# Recognizing the loops of a thioredoxin family protein

A site built mostly from loops poses a mixed chemical problem. Its exposed peptide groups need hydrogen-bond partners when water is displaced, while nonpolar and charged side chains lie close together and prefer different surroundings. Here a 68-residue minibinder addresses such a site on a thioredoxin family protein from an unclassified Bradyrhizobium.

Target: MMQISRTPHSAYSRRDVLRGGSALLASWLDAPGAAARIRAAVTKIGPVRSIDEFVRARQQASLSHRVTVVDVGADWCEFCETLDRTIFPNPTVSRLMNSLALIKVDVTAMDDANRELLGYLSVDGPPTVFVMDIESGREMPATRSVGAFEAADLARRLQPFSSVSAP

Starting binder: MSDEELRAVLARRGGYSPPISDVLVEALREHRMSPDEANRVFWEFVWDGGDPKDPEAARAAFREAAAA

In silico complex, binder last:
């Protein structure tokens, strides 16, 4: 039952992309190379809703990143929409996040699995954002935000962890 | 202070649905709670199994906290 999503539609979609994907992507953009497109996208993982899912998200992020932003949110949390739609897409924040992963934690259900995950992360509730070293699982000092904040506040907290300066 | 200004002060402490923001404003005005105290009472209610979207259950939790 849990393997159905990995078989028919994923294989078909990937096969279509592989046969014409590179040519289609090139014809749409016409100028920039594949490397430029990869750098334009933040590596977002999740949403995760339990400790087991969070541990797997860390493992996935570790394949390509050393540091991740952890974003704890919920659909009923009003600022969480602003964070996703305005703050993370802010050009300065987005640029700094190019060398980081983003693990989205979703506690909309606030069930037992969500509460256990919040306890594991030492988080009282959404919105909470911090930076984690993926290998150790340790929160990086002075990176935690709770409640509403501005894009400039987040950019300042991310700057020490970005390997890409604004050249 | 207007209700709108009080909602902005509360938003810097935590994330709430709009009906719950109204309940927190009521707690500030009717129970004379500080924004920090109201935020703490609300998250304790949620942590104890309260529904973070249920304004009537939250309002009851604030009445209990104010009576203690």
């Amino acid at each position: 039952m849990m393997q159905i999503s990995r078989t028919p539609h994923s294989a078909y979609s990937r096969r279509d992309v592989l046969r014409g994907g590179s040519a289609l992507l090139a014809s749409w953009l016409d100028a920039p190379g594949a490397a430029a497109r990869i750098r334009a996208a933040v590596t977002k993982i999740g949403p995760v809703r339990s400790i087991d899912e969070f541990v797997r998200a860390r493992q996935q992020a570790s394949l390509s990143h050393r540091v991740t932003v952890v974003d704890v949110g919920a659909d009923w949390c009003e600022f969480c929409e602003t964070l996703d739609r305005t703050i993370f897409p802010n050009p300065t924040v987005s640029r700094l996040m190019n060398s980081l992963a983003l693990i989205k934690v979703d506690v909309t259900a606030m069930d037992d699995a969500n509460r256990e995950l919040l306890g594991y992360l030492s988080v009282d509730g959404p919105p909470t954002v911090f930076v984690m070293d993926i290998e150790s699982g340790r929160e990086m000092p002075a990176t935690r935000s709770v409640g509403a904040f501005e894009a400039a506040d987040l950019a300042r907290r991310l700057q020490p962890f970005s390997s890409v300066s604004a050249p | 202070m207007s209700d709108e200004e009080l909602r902005a002060v509360l938003a810097r402490r935590g994330g709430y649905s709009p009906p719950i923001s109204d309940v927190l404003v009521e707690a500030l005005r009717e129970h004379r709670m500080s924004p920090d105290e109201a935020n703490r009472v609300f998250w304790e209610f949620v942590w104890d199994g309260g529904d973070p979207k249920d304004p009537e259950a939250a309002r009851a939790a604030f009445r209990e906290a104010a009576a203690a």

All structures and effects on binding described here come from computational prediction, not laboratory measurement.

Initially, binder residues A11, G15, Y16 and S17 form backbone-to-backbone hydrogen bonds with target A148, P126, E78 and W76, respectively. Binder W43, P52 and K53 gather around target W76, while binder V46 and W47 rest against target M110 and L118. Each design makes swaps in the baseline, the best binder so far, and is judged against it.

## Around the target's W76 and E78

A11L/P52Y is likely to be highly detrimental to binding, relative to the starting baseline. A11, in the first helix, bonds to the backbone of target A148, and loop residue P52 lies against target W76. The variant cannot be placed reliably. Either larger side chain might crowd its site, but their effects cannot be separated.

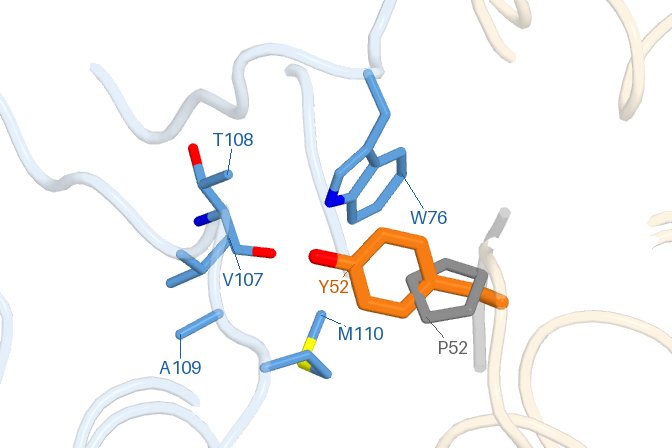
P52Y overlaid on the earlier pose near target W76 and M110, with the old side chain gray, the new one orange and target residues blue. Throughout, dashed lines are the polar contacts of just the one model drawn; only those that persist from model to model count as bonds in the text.

In brief, the prediction for S17N is much worse. Binder S17 pairs with the backbone of target W76, and with asparagine no dependable complex emerges. Asparagine offers the same main-chain groups, so its larger side chain or different conformational preferences probably disturb the loop.

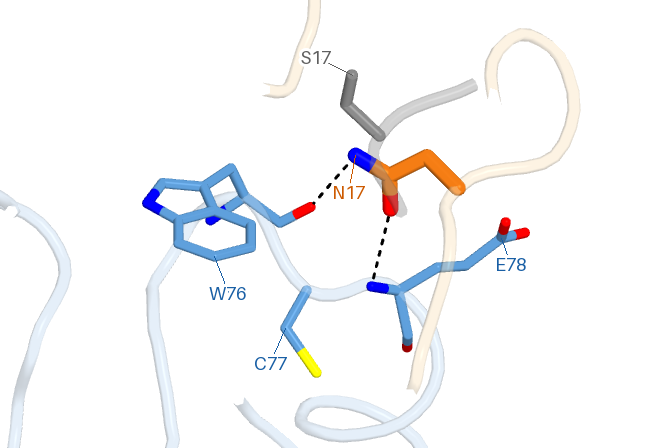
S17N beside target W76, C77 and E78.

P18Y/G49M leaves a far weaker predicted binder. P18, in the second helix, only grazes target E78, as loop residue G49 does target R115. The variant's binding geometry is uncertain. Proline restrains a backbone and glycine permits unusual turns, so the loss may reflect shape more than contact.

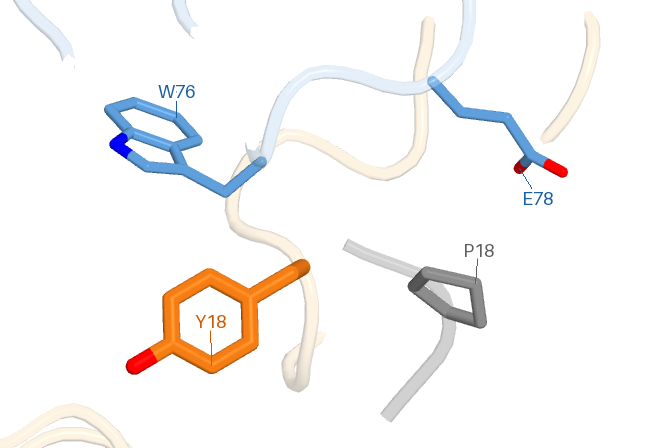
P18Y overlaid on the earlier pose, with target W76 and E78.

## The helices and the glycine-containing loop

F62L is likely to benefit binding, and it enters the baseline. Neither phenylalanine nor leucine at this fourth-helix position keeps contact with the target. The interface therefore does not explain the gain, although altered packing within the binder might.

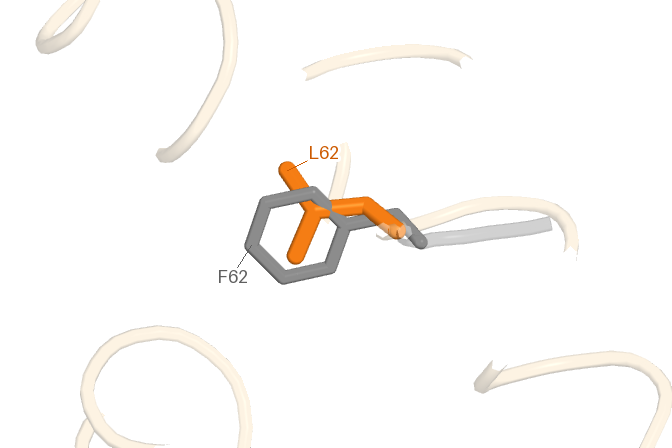
F62L, with no target residue near enough to draw.

For R12N/Y16N/K53Q, the computed verdict is much worse. In the baseline, R12 skims target V146 through A148, Y16 bonds to the backbone of target E78, and K53 leans on target W76. The variant has no convincing placement. Shorter amide side chains remove both positive charge and nonpolar surface, and either could matter.

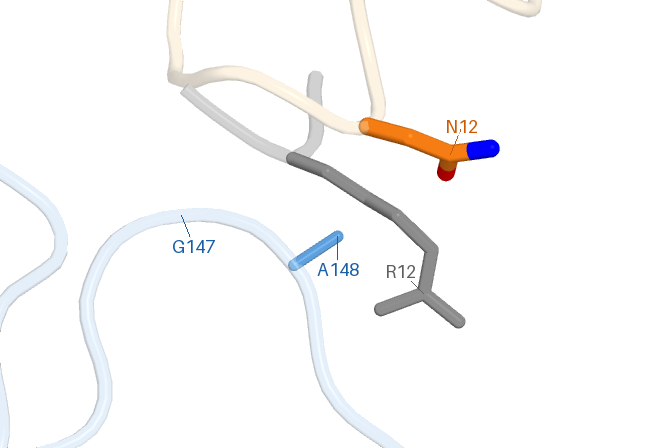
R12N near target G147 and A148.

R12Q/Y16H/K53R leaves the binder weaker in prediction. Q12 keeps the same light contacts, and R53 still lies on target W76. H16, however, loses the backbone bond to target E78 and merely brushes that residue and W76. The missing bond is a plausible cause, though no swap is isolated.

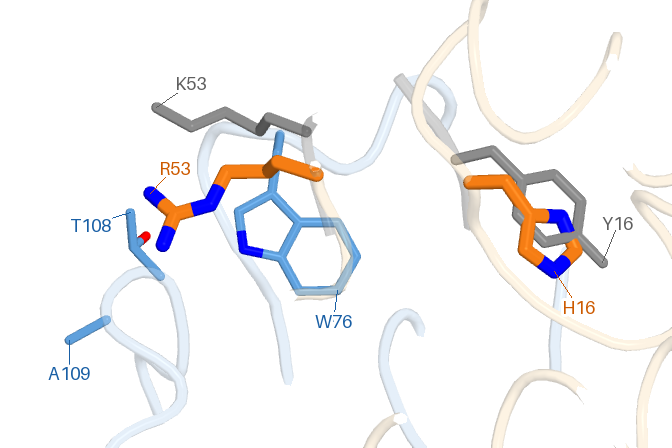
Y16H and K53R with target W76, T108 and A109.

## The surface around the target's P126

A11S/W43Y/W47H is expected to harm binding severely. On the baseline's third helix, W43 covers target W76, G125 and P126, while W47 meets target R115 and L118 and hydrogen-bonds to the D124 backbone. No trustworthy pose results. Smaller rings may cover this surface poorly, and serine may perturb the pairing of position 11 with target A148.

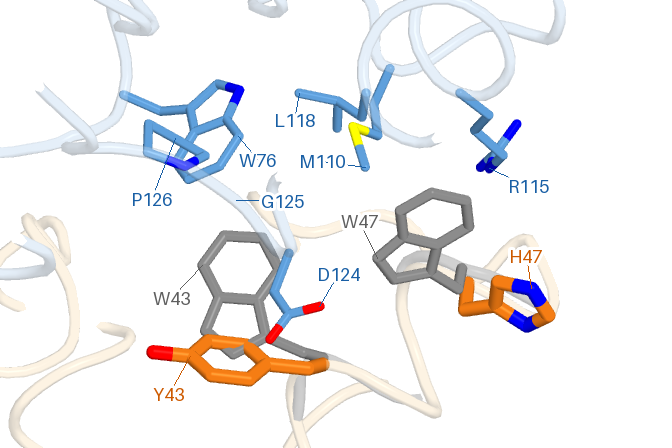
W43Y and W47H overlaid on the earlier pose, near target W76, R115, L118, D124 and P126.

The short assessment of G15R/Y16F/V46I is much worse predicted binding. G15 and Y16 pair with the backbones of target P126 and E78, and V46 sits against target M110. The new contacts cannot be assigned with confidence. Arginine may obstruct the close approach that glycine allows, but the conservative swaps could also contribute.

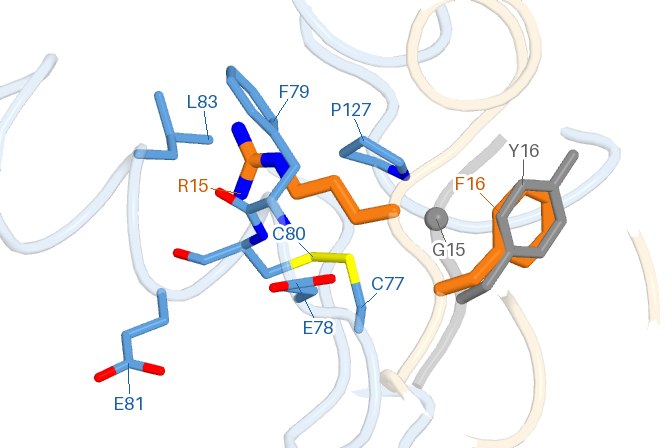
G15R and Y16F overlaid on the earlier pose, near target C77, E78, F79 and P127.

R13T/W43I yields a much weaker binder in the model. R13 has only glancing contact with target V146 and G147, whereas W43 spans target W76, G125 and P126. The variant finds no clear docking position. Branched isoleucine probably cannot replace the broad indole face, though threonine might also unsettle the first helix.

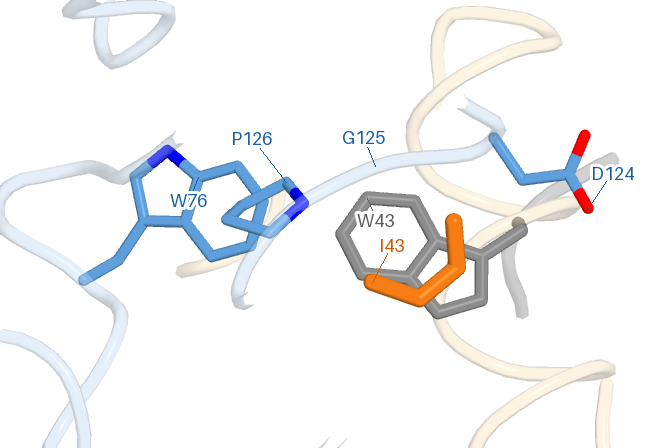
W43I with target W76, D124, G125 and P126.

## The charged flanks and neighboring loops

S21K/W47R/K53I is likely to be strongly beneficial for binding, and all three swaps join the baseline. Where S21 scarcely reaches target E78 from the second helix, the longer, positive K21 forms a salt bridge. R47 gives up tryptophan's packing and hydrogen bond, retaining slight contact with target R115. I53 keeps the contact with target W76 using a wholly nonpolar side chain.

Elsewhere, binder W43 gains contact with target D124, and the backbones of binder G49 and G50 gain hydrogen bonds to target R115. Better charge pairing and a resettled loop plausibly contribute, but the credit belongs to the combination.

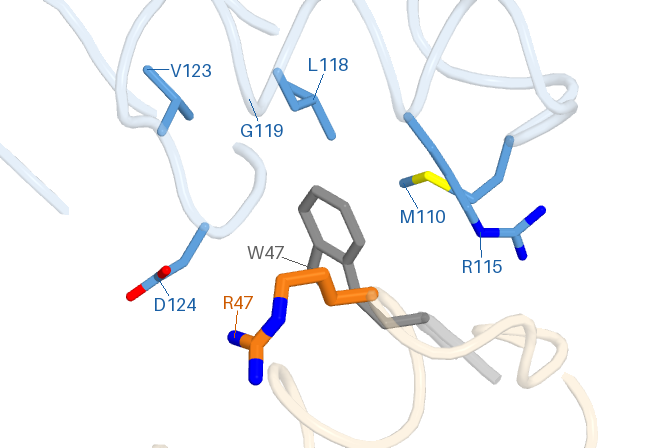
W47R amid target M110, R115, L118 and D124.

Summed up, A11Q/G15L is predicted to be far worse. A11 and G15 bond through their backbones to target A148 and P126, and the variant has no reliable bound arrangement. Added bulk may hold the main chains apart, consistent with the earlier enlargements at both positions.

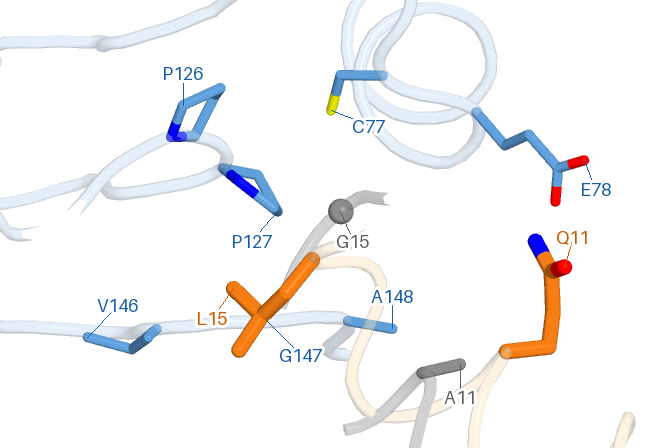
G15L and A11Q near target C77, P126, P127 and A148.

G14F/V46I/P52E leaves computed binding much weaker. G14 passes lightly over target P126, P127 and G147, V46 contacts target M110, and P52 now touches both target W76 and M110. The variant's position is unresolved. Phenylalanine could distort the turn, isoleucine could crowd its neighbors, and glutamate would bring charge to a nonpolar patch.

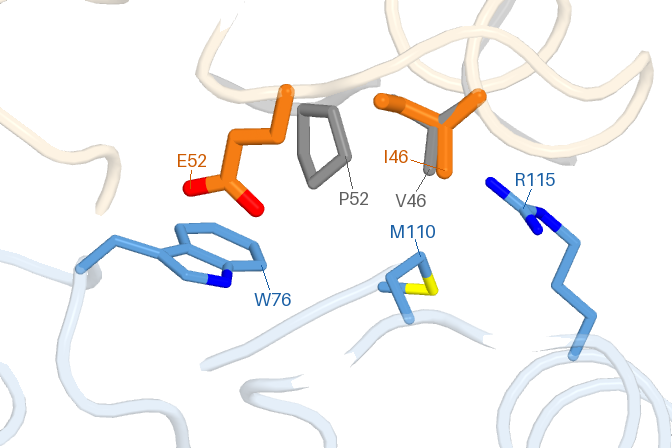
P52E and V46I overlaid on the earlier pose, with target W76, M110 and R115.

## From the binder's scaffold to the target's M110

V9E/E44Q is likely to favor binding, and the pair is carried into the baseline. These positions, in the first and third helices, make no persistent target contact before or after the swaps. Redistributed charge might help indirectly, but the contacts at these positions offer no explanation.

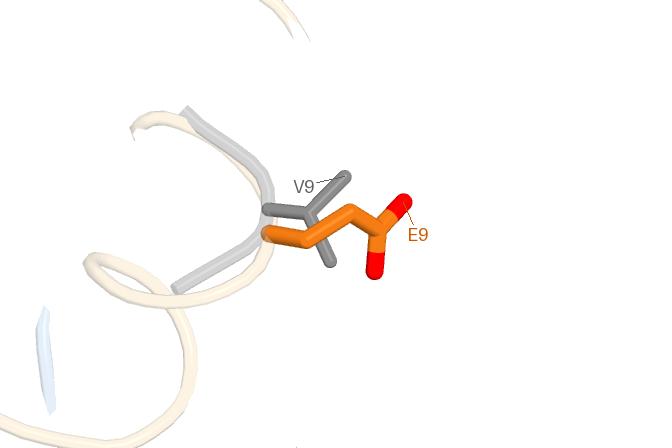
V9E, with no target residue close enough to show.

The predicted verdict on G14V/P18A/P52M is far worse. Baseline P18 now rests against target E78, P52 lies on target W76 and M110, and G14 skirts target P126, P127 and G147. No credible complex is obtained. Replacing a glycine and two prolines may change the backbone shapes that present the interface.

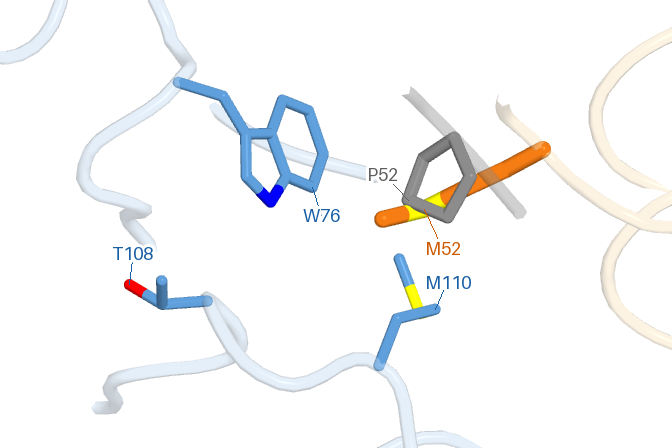
P52M beside target W76, T108 and M110.

Y16F/P18Q/V46I makes for a much weaker modelled binder. F16 loses the backbone bond to target E78, and Q18 only grazes that glutamate. I46 preserves valine's packing against target M110 and its backbone bond to target R115. This points tentatively to positions 16 and 18, although every design containing V46I has fared badly.

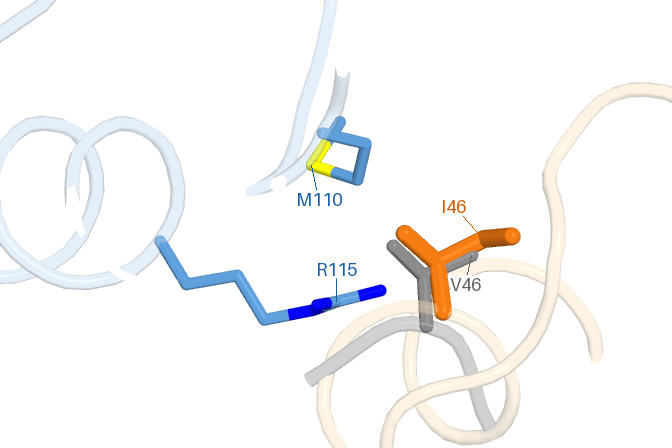
V46I with target M110 and R115.

R13S/V46L is likely to be very detrimental to binding. S13 retains faint contact with target V146 and G147. L46 keeps valine's contacts and also reaches target W76, but binder G50 loses its backbone bond to target R115. Leucine may displace the adjoining loop, though the loss of arginine could matter too.

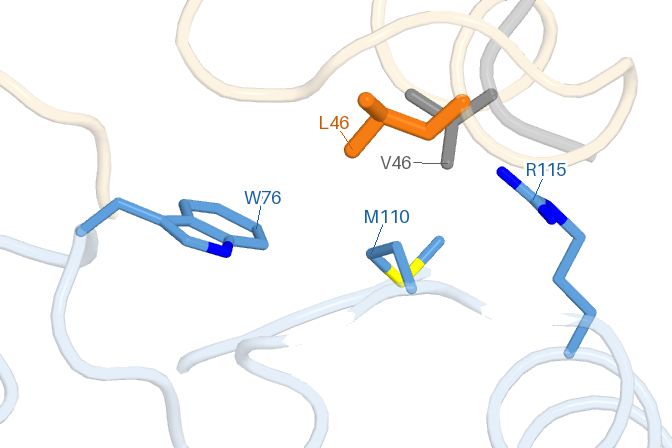
V46L with target W76, M110 and R115.

## The interface as a whole

The best design carries V9E/S21K/E44Q/W47R/K53I/F62L and is predicted to bind far better than the start. Its interface is confidently modelled, and in it binder R47 forms a salt bridge with target D124.

Final binder: MSDEELRAELARRGGYSPPIKDVLVEALREHRMSPDEANRVFWQFVRDGGDPIDPEAARAALREAAAA

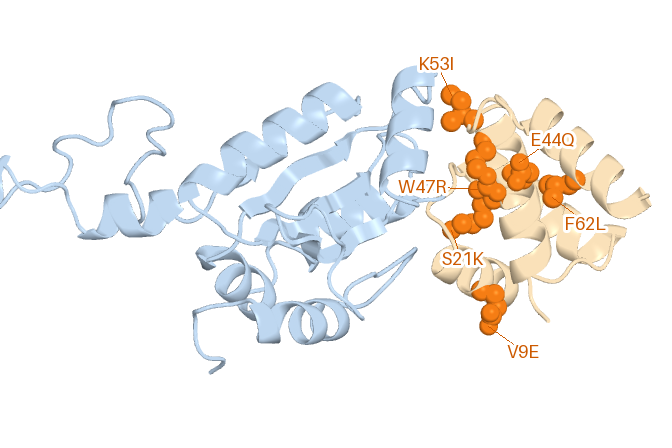
The final complex, with the target pale blue, the binder pale orange and side chains that differ from the start as orange spheres.

The predictions favor a binder whose main chain pairs with target A148, P126, E78 and W76. That means keeping small residues at binder A11, G15 and S17, along with tyrosine at 16 and proline at 18. They also favor close nonpolar cover: a broad tryptophan at 43 across target W76 and D124 through P126, compact V46 and P52 against target M110, and I53 against target W76.

At the flanks, the favored combination sets long, positive side chains at 21 and 47 opposite target E78 and D124, while the backbones of binder V46, G49 and G50 engage target R115. The predictions discourage bulk in the backbone-pairing segment, smaller residues at 43, larger ones at 46, and replacement of the interface glycines and prolines. Among these cautions, only S17N rests on a single swap, and the rest are inferred from combinations.